# Editing a helical minibinder against the acetylase RimI

Target, ribosomal protein S18 acetylase RimI from Rhodobacterales: MRNKRGISQTFSGAPKGTDIRRATLFDLFEMSRVLTRSIARLCAEDHGKDAAAIARWTANKTPQALRNYLADTEDEVWLLLKAGRLATVGALGGVKMGQGTGRITLNYVDPDFRGQGASSAMLSHLESRLSALGVTEARVTSTATARRFYLSRGWMDAGQPRAGRWIVGYPMRKSLHP

Starting design, a 77-residue minibinder: MEREIEFIFAELKRGEMPPEEAAEKLRLMLRILKEERREVSPRDPEYRRKLERYIRKVRRKMSRLRDEYGVGFFQED

Backbone model:
Amino acid sequence: MRNKRGISQTFSGAPKGTDIRRATLFDLFEMSRVLTRSIARLCAEDHGKDAAAIARWTANKTPQALRNYLADTEDEVWLLLKAGRLATVGALGGVKMGQGTGRITLNYVDPDFRGQGASSAMLSHLESRLSALGVTEARVTSTATARRFYLSRGWMDAGQPRAGRWIVGYPMRKSLHP
Amino acid sequence: MEREIEFIFAELKRGEMPPEEAAEKLRLMLRILKEERREVSPRDPEYRRKLERYIRKVRRKMSRLRDEYGVGFFQED
Repeated sequence: MRNKRGISQTFSGAPKGTDIRRATLFDLFEMSRVLTRSIARLCAEDHGKDAAAIARWTANKTPQALRNYLADTEDEVWLLLKAGRLATVGALGGVKMGQGTGRITLNYVDPDFRGQGASSAMLSHLESRLSALGVTEARVTSTATARRFYLSRGWMDAGQPRAGRWIVGYPMRKSLHP
Repeated sequence: MEREIEFIFAELKRGEMPPEEAAEKLRLMLRILKEERREVSPRDPEYRRKLERYIRKVRRKMSRLRDEYGVGFFQED
């Protein structure tokens, strides 16, 4: 088996040119950068480019806040890298094994990787992980910005939009089958 | 972590990040690594060694920042 470096002479044959792995403490600063840039630059439908709204939404995306989050959370936090650069931060949690439900709790793409399939690849990975954990109904509270993306991936609205702490949230769900 | 250090120094070269901001980021990296080292299980010496390698790397970059851009650092906890 090749090691995690992926340095075979068949780089064109390496796993999809993408790497998906769990987040670690060594990723905190790059994660903070991706989350902050994604919110500020890609979520105008949600915050209207209002500097105070952006600041409130990104206040807990600092490296220290993410360290506390990783230390305290029961979520699986996943990274998708393209050519060694972090493209997307995703997370899943809220898995209730006896009820077959679980949630996507993060799904942010860096602006430099938009339009390259990174969000779709992360979403597919999170859905597969949820399914492997026995989830038959996945749930997410989407941003206004991301709602059409989820619809295009087979998700459906699951109730009325609700005022959240920073933005209006759009409850959505998808049935998962093994 | 290594890519974020690369980003910091690239921005310093372009004049897009104040050297004092770079110093704060490196100091925070060092603090996080040292706190994690303190909490490492005695049964995981490889993780401890990895943390120690990164601590040395960050300290070298802090010295480089000081030498090339003239910023100082407060004593680490």

The site lies on target helices. It has a hydrophobic patch made of L25, F26, L28 and F29, with P63 nearby, and a polar border of D27, E30, R33, Q64 and R67. In the starting design, the binder's N-terminus and helix 1 lie along target F29, E30 and R33, helix 2 crosses the patch toward R67, and helix 3 rests against F26.

All structures and binding outcomes here come from model predictions, and none was measured in an assay. Each variant is built on the best design so far, called the parent. Edits always refer to binder residues.

## E4D+L28K+Y47F

The variant E4D+L28K+Y47F ranks far worse than the starting design. In the parent, E4 on helix 1 lies against target F29, L28 on helix 2 contacts target F29, P63 and Q64, and Y47 on helix 3 touches target F26. The model cannot place the variant reliably, so its contacts are unknown. A charged lysine beside phenylalanine and proline is a plausible liability, but the shorter acid or the missing tyrosine hydroxyl could also matter. The starting design remains the parent.

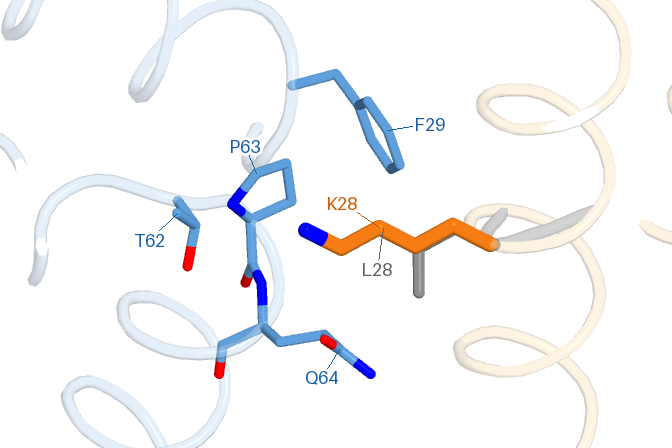
L28K, overlaid on the parent's pose near target F29, T62, P63 and Q64, with the old side chain gray, the new one orange and target residues blue. These views use one predicted model apiece and draw its polar contacts as dashes; the text follows the consensus of the predictions, so the two can differ.

## R3G+L51V

R3G+L51V comes out ahead in the prediction and becomes the parent. Binder R3, on helix 1, lies against target E30 and R85 and hydrogen-bonds to the backbone of G84, which puts its positive charge close to that of R85. Glycine gives up those side-chain contacts and makes a backbone hydrogen bond to target E30. Binder M1 and E4 gain backbone bonds to E30 too, and binder I32 reaches target P63. On helix 3, V51 keeps the leucine's contact with target F26.

Removing the arginine may relieve repulsion and let the start of the helix settle against target E30, although the valine's share cannot be separated out.

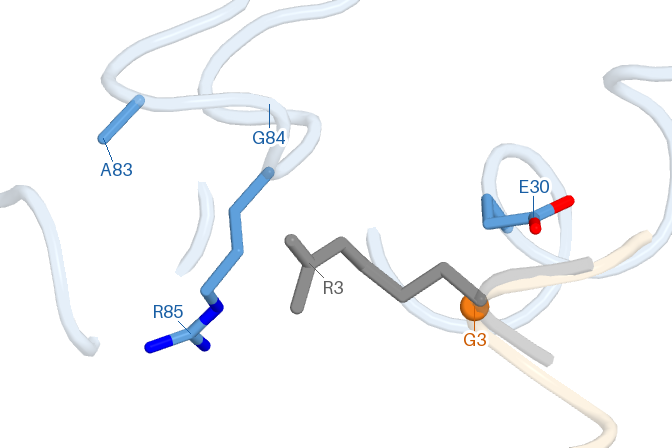
R3G beside target E30, A83, G84 and R85.

## A22G+K50R

With A22G+K50R, the ranking is essentially unchanged. Position 22, on helix 2, has no lasting contact with the target as either residue. On helix 3, R50 lies against target F26 as K50 does. Both have a long aliphatic stem and a positive tip, which may make them interchangeable beside this ring. Neither edit is kept.

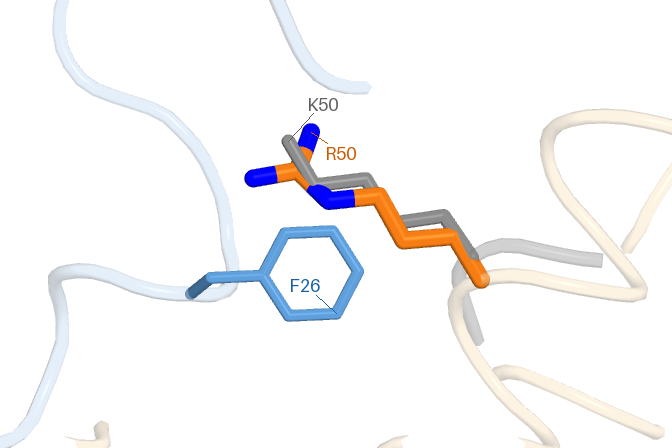
K50R next to target F26.

## F7Y+D44P+Y54V

F7Y+D44P+Y54V is a better predicted binder than the parent and replaces it. On helix 1, Y7 keeps the phenylalanine's contact with target R33, a favorable pairing of aromatic ring and arginine. Loop position 44 stays clear of the target, though proline could stiffen the approach to helix 3. V54, on that helix, still touches target F26 despite being much smaller than tyrosine. Elsewhere, binder I32 gains contact with target R67, while binder E39 loses its salt bridge to it. These shifts do not show which edit is responsible.

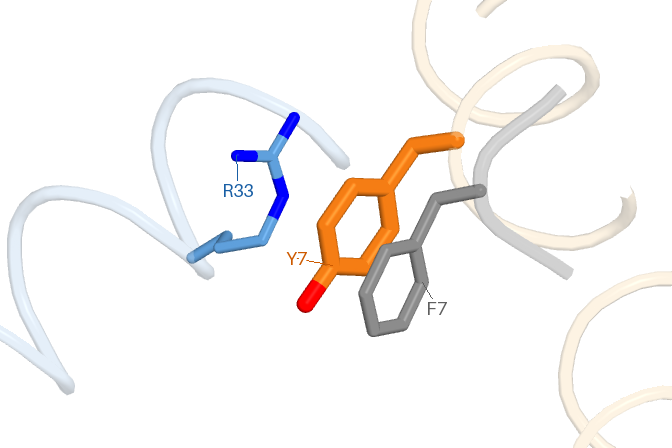
F7Y next to target R33.

## M29Q+I32L

The pair M29Q+I32L scores far below the parent and is dropped. Both positions are on helix 2, facing the hydrophobic patch: M29 rests on target F29, and I32 contacts target L25, L28, F29 and R67. No dependable binding mode emerges for the variant. Glutamine brings a polar amide to a nonpolar contact, and leucine moves the side-chain branch at a position with several close neighbors. Either could disturb the fit.

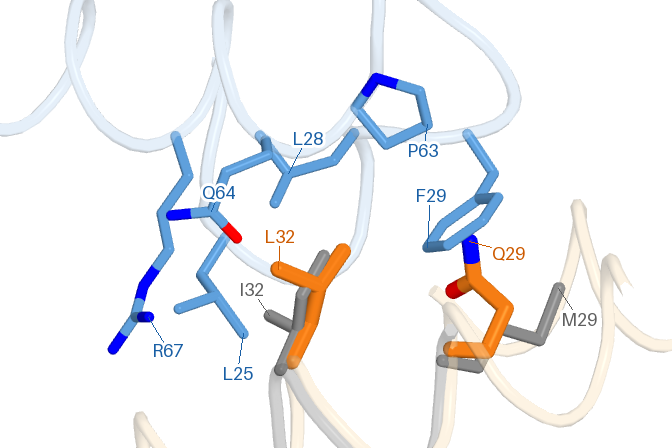
I32L and M29Q, overlaid on the parent's pose, with target L25, L28, F29, P63, Q64 and R67.

## K25T+G72E

K25T+G72E ranks better, and both edits carry forward. Binder K25, on helix 2, only grazes target F29, whereas T25 packs against it. Loop position 72 makes no regular target contact before or after. Binder Y7 also gains a hydrogen bond to target R33. A short, uncharged side chain with a methyl group plausibly suits the aromatic ring better than a flexible lysine, though an indirect effect of E72 remains possible.

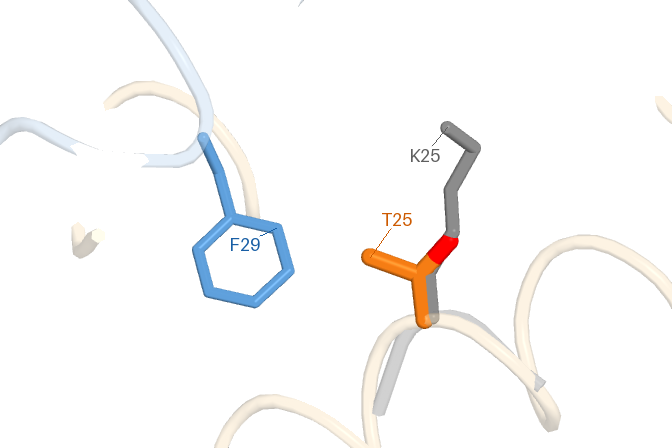
K25T beside target F29.

## E4S+R31M+I32E

By the model, E4S+R31M+I32E is much less likely to bind, and the parent stays. Binder E4 now has several roles: it lies against target F29 and E30, makes a backbone hydrogen bond to E30 and forms a salt bridge with R33. Serine cannot supply that bridge. R31, on helix 2, only brushes target Q64. I32E puts a carboxylate where isoleucine meets target L25, L28 and F29, which is probably costly even with R67 nearby. The variant's placement is too uncertain to confirm either explanation.

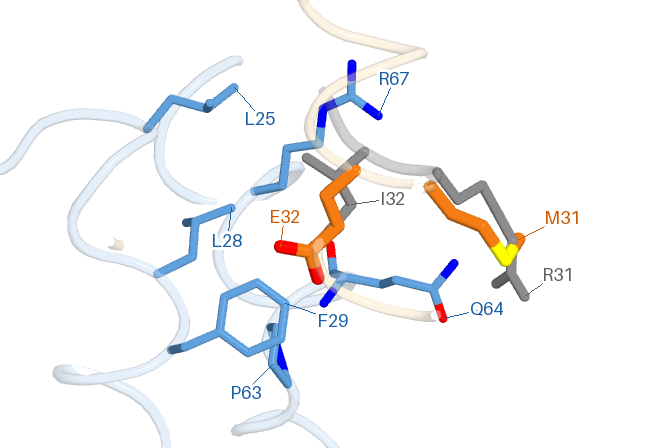
I32E and R31M, overlaid on the parent's pose, with target L25, L28, F29, P63, Q64 and R67.

## K50G+V54P

K50G+V54P falls far behind in the prediction and is not kept. Both parent residues lie on helix 3 against target F26, and the model finds no convincing pose for the variant. Glycine removes a contacting side chain and loosens a helix, while proline lacks the amide hydrogen that helical bonding needs. One turn apart, they may disrupt the helix itself.

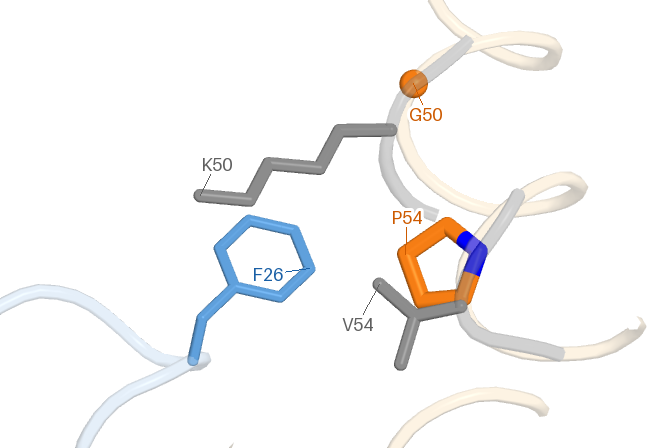
K50G and V54P, overlaid on the parent's pose beside target F26.

## Y47F+K50Y

Y47F+K50Y gives a much poorer predicted binder, so the parent is unchanged. Both helix 3 positions still touch target F26, and F47 also reaches target L25. However, binder I32 loses target L25 and binder V54 loses target F26. The extra ring may shift the helices at the expense of existing packing. Y47F also appears in an earlier variant that ranks far worse, so the lost hydroxyl is another suspect.

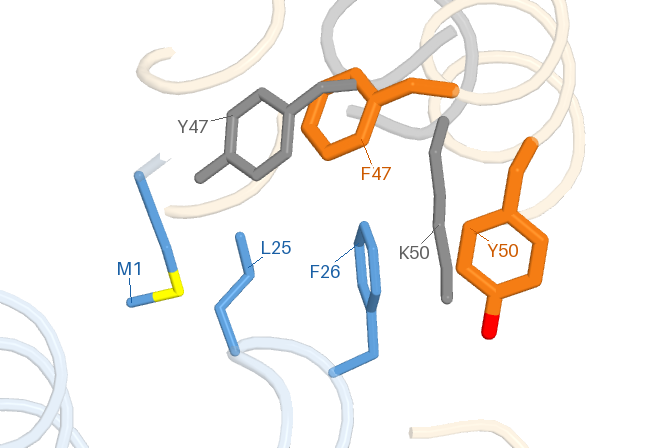
Y47F and K50Y with target M1, L25 and F26.

## E4Q+E35R

The model ranks E4Q+E35R far worse, and it is set aside. Binder Q4 keeps the contact with target F29 and the backbone bond to E30, but loses the packing on E30 and the salt bridge to R33. On helix 2, E35 forms a salt bridge with target R67, whereas R35 brings a like charge up against it. Binder I32 also trades target R67 for P63. Losing charge pairs at both edges of the site is a likely explanation, with the cost of each unknown.

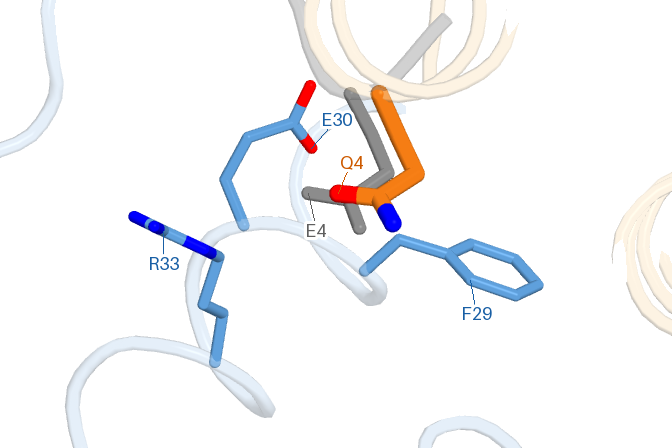
E4Q with target F29, E30 and R33.

## M1L+I32V

M1L+I32V scores far below the parent and is discarded. At the binder's N-terminus, L1 reproduces the methionine's contacts: packing on target F26 and F29, and backbone hydrogen bonds with F26 and E30. V32 keeps only target F29, losing L25, L28 and R67, and binder Y7 loses its hydrogen bond to target R33. The contacts point toward position 32, where valine, one carbon shorter, seems unable to span the patch. M1L is not tested alone, so it may contribute.

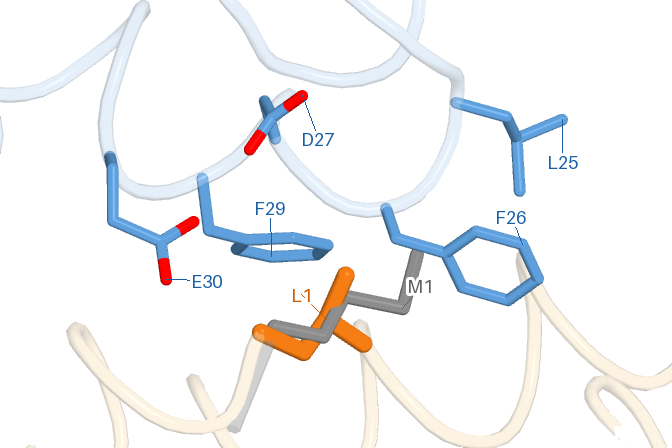
M1L with target L25, F26, D27, F29 and E30.

## E2D+K50F

Predicted binding is far poorer for E2D+K50F, and the parent is retained. Binder E2, at the start of helix 1, has only marginal contact with target E30, while K50 lies against target F26. The variant has no trustworthy pose. As with K50Y, a rigid ring may fit badly where lysine or arginine can bend, but aspartate could also alter the start of helix 1.

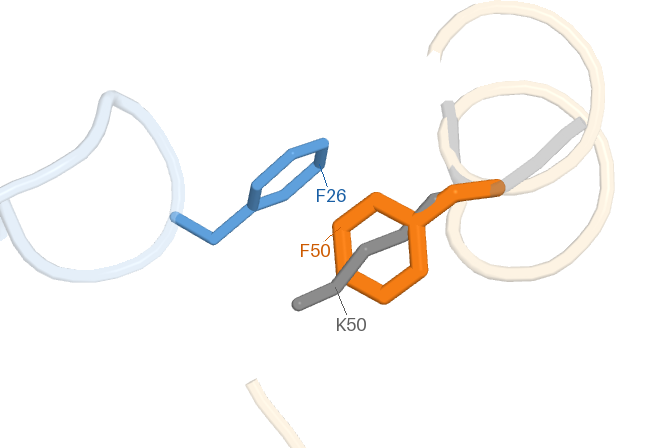
K50F, overlaid on the parent's pose beside target F26.

## E2M+M29Q

E2M+M29Q also ranks far worse and is not carried forward. It replaces the binder's peripheral acid near target E30 with a hydrophobic residue, and again puts an amide where binder M29 meets target F29. The model does not settle on a complex. M29Q now accompanies a large drop with two different partners, which suggests that this position needs to be nonpolar, without clearing E2M.

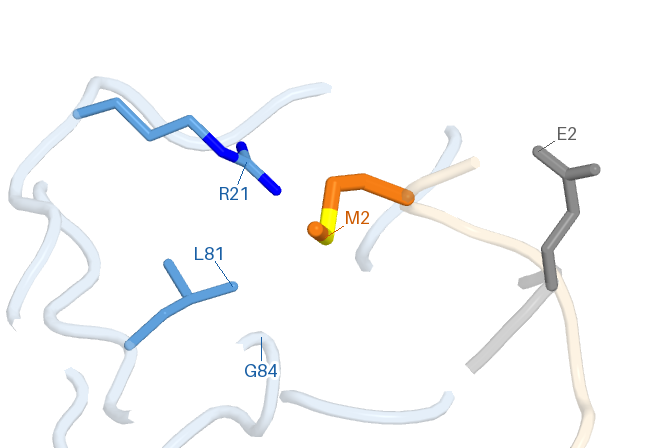
E2M, overlaid on the parent's pose, with target R21, L81 and G84.

## M29N+E36R

The variant M29N+E36R comes out far behind, leaving the parent in place. Asparagine is both shorter and more polar than the methionine facing target F29. Binder E36, on helix 2, lies against target L25 in the parent and pairs with target R67 in the starting design, so an arginine there could be repelled. Both explanations are inferences, since the variant cannot be positioned with confidence.

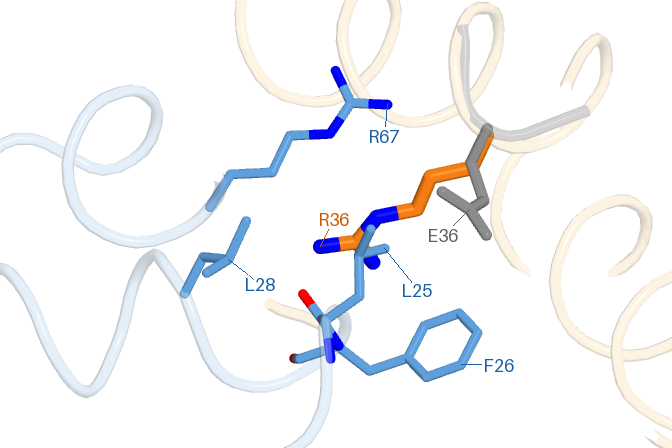
E36R, overlaid on the parent's pose, with target L25, F26, L28 and R67.

## L28M+R38A

L28M+R38A is more likely to bind, by the model, and becomes the parent. On helix 2, M28 keeps the leucine's contacts with target F29 and P63. Position 38, further along that helix, has no persistent target contact as arginine or alanine. Binder R31 gains a hydrogen bond to target Q64. Flexible methionine may allow a small adjustment while keeping the contact nonpolar, but the contacts do not establish which edit produces the gain.

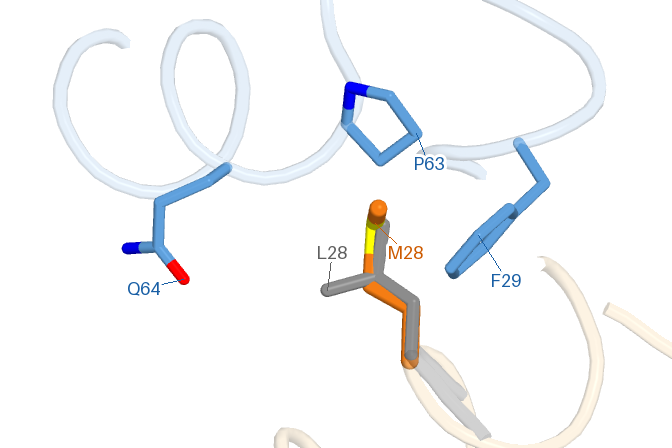
L28M with target F29, P63 and Q64.

## The final design

The best design overall carries R3G+L51V, F7Y+D44P+Y54V, K25T+G72E and L28M+R38A. It ranks far better than the starting design, and its interface is predicted with confidence.

Final sequence: MEGEIEYIFAELKRGEMPPEEAAETLRMMLRILKEERAEVSPRPPEYRRKVERVIRKVRRKMSRLRDEYGVEFFQED

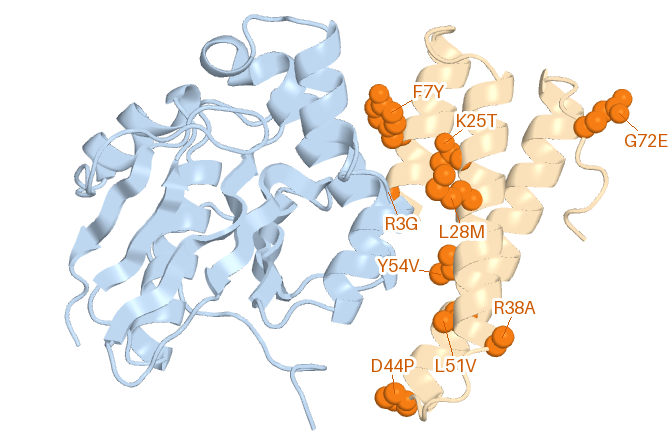
The final complex, with the target pale blue, the binder pale orange and side chains that differ from the start as orange spheres.

## What this target wants from a binder

The predictions favor close, mostly nonpolar packing around target F26 and F29. Binder T25, M28, M29 and I32 surround F29, and I32 also reaches target L25, L28 and R67. Isoleucine appears to have the best-suited size and shape, since variants with leucine, valine or glutamate there all rank far worse. Target F26 is covered by binder M1, L33, Y47, K50, V51 and V54. Valine suffices at 51 and 54, position 50 accepts lysine or arginine, and tyrosine is the safer choice at 47.

At the border, the model favors acids facing the target's arginines: binder E4 at R33, and binder E35 and E36 at R67. Binder Y7 adds a ring and a hydrogen bond at target R33, and binder R31 bonds to target Q64, although it sits near the like charge of R67. With glycine at position 3, the binder's N-terminal backbone hydrogen-bonds to target E30.

The predictions disfavor charges or amides at binder positions 28, 29 and 32, loss of the glutamate at 4, arginine at 35 or 36, aromatic rings at 50 and helix breakers within helix 3. Every edit was tried in combination, so these preferences are firmest where several variants agree, as at positions 4, 29 and 32.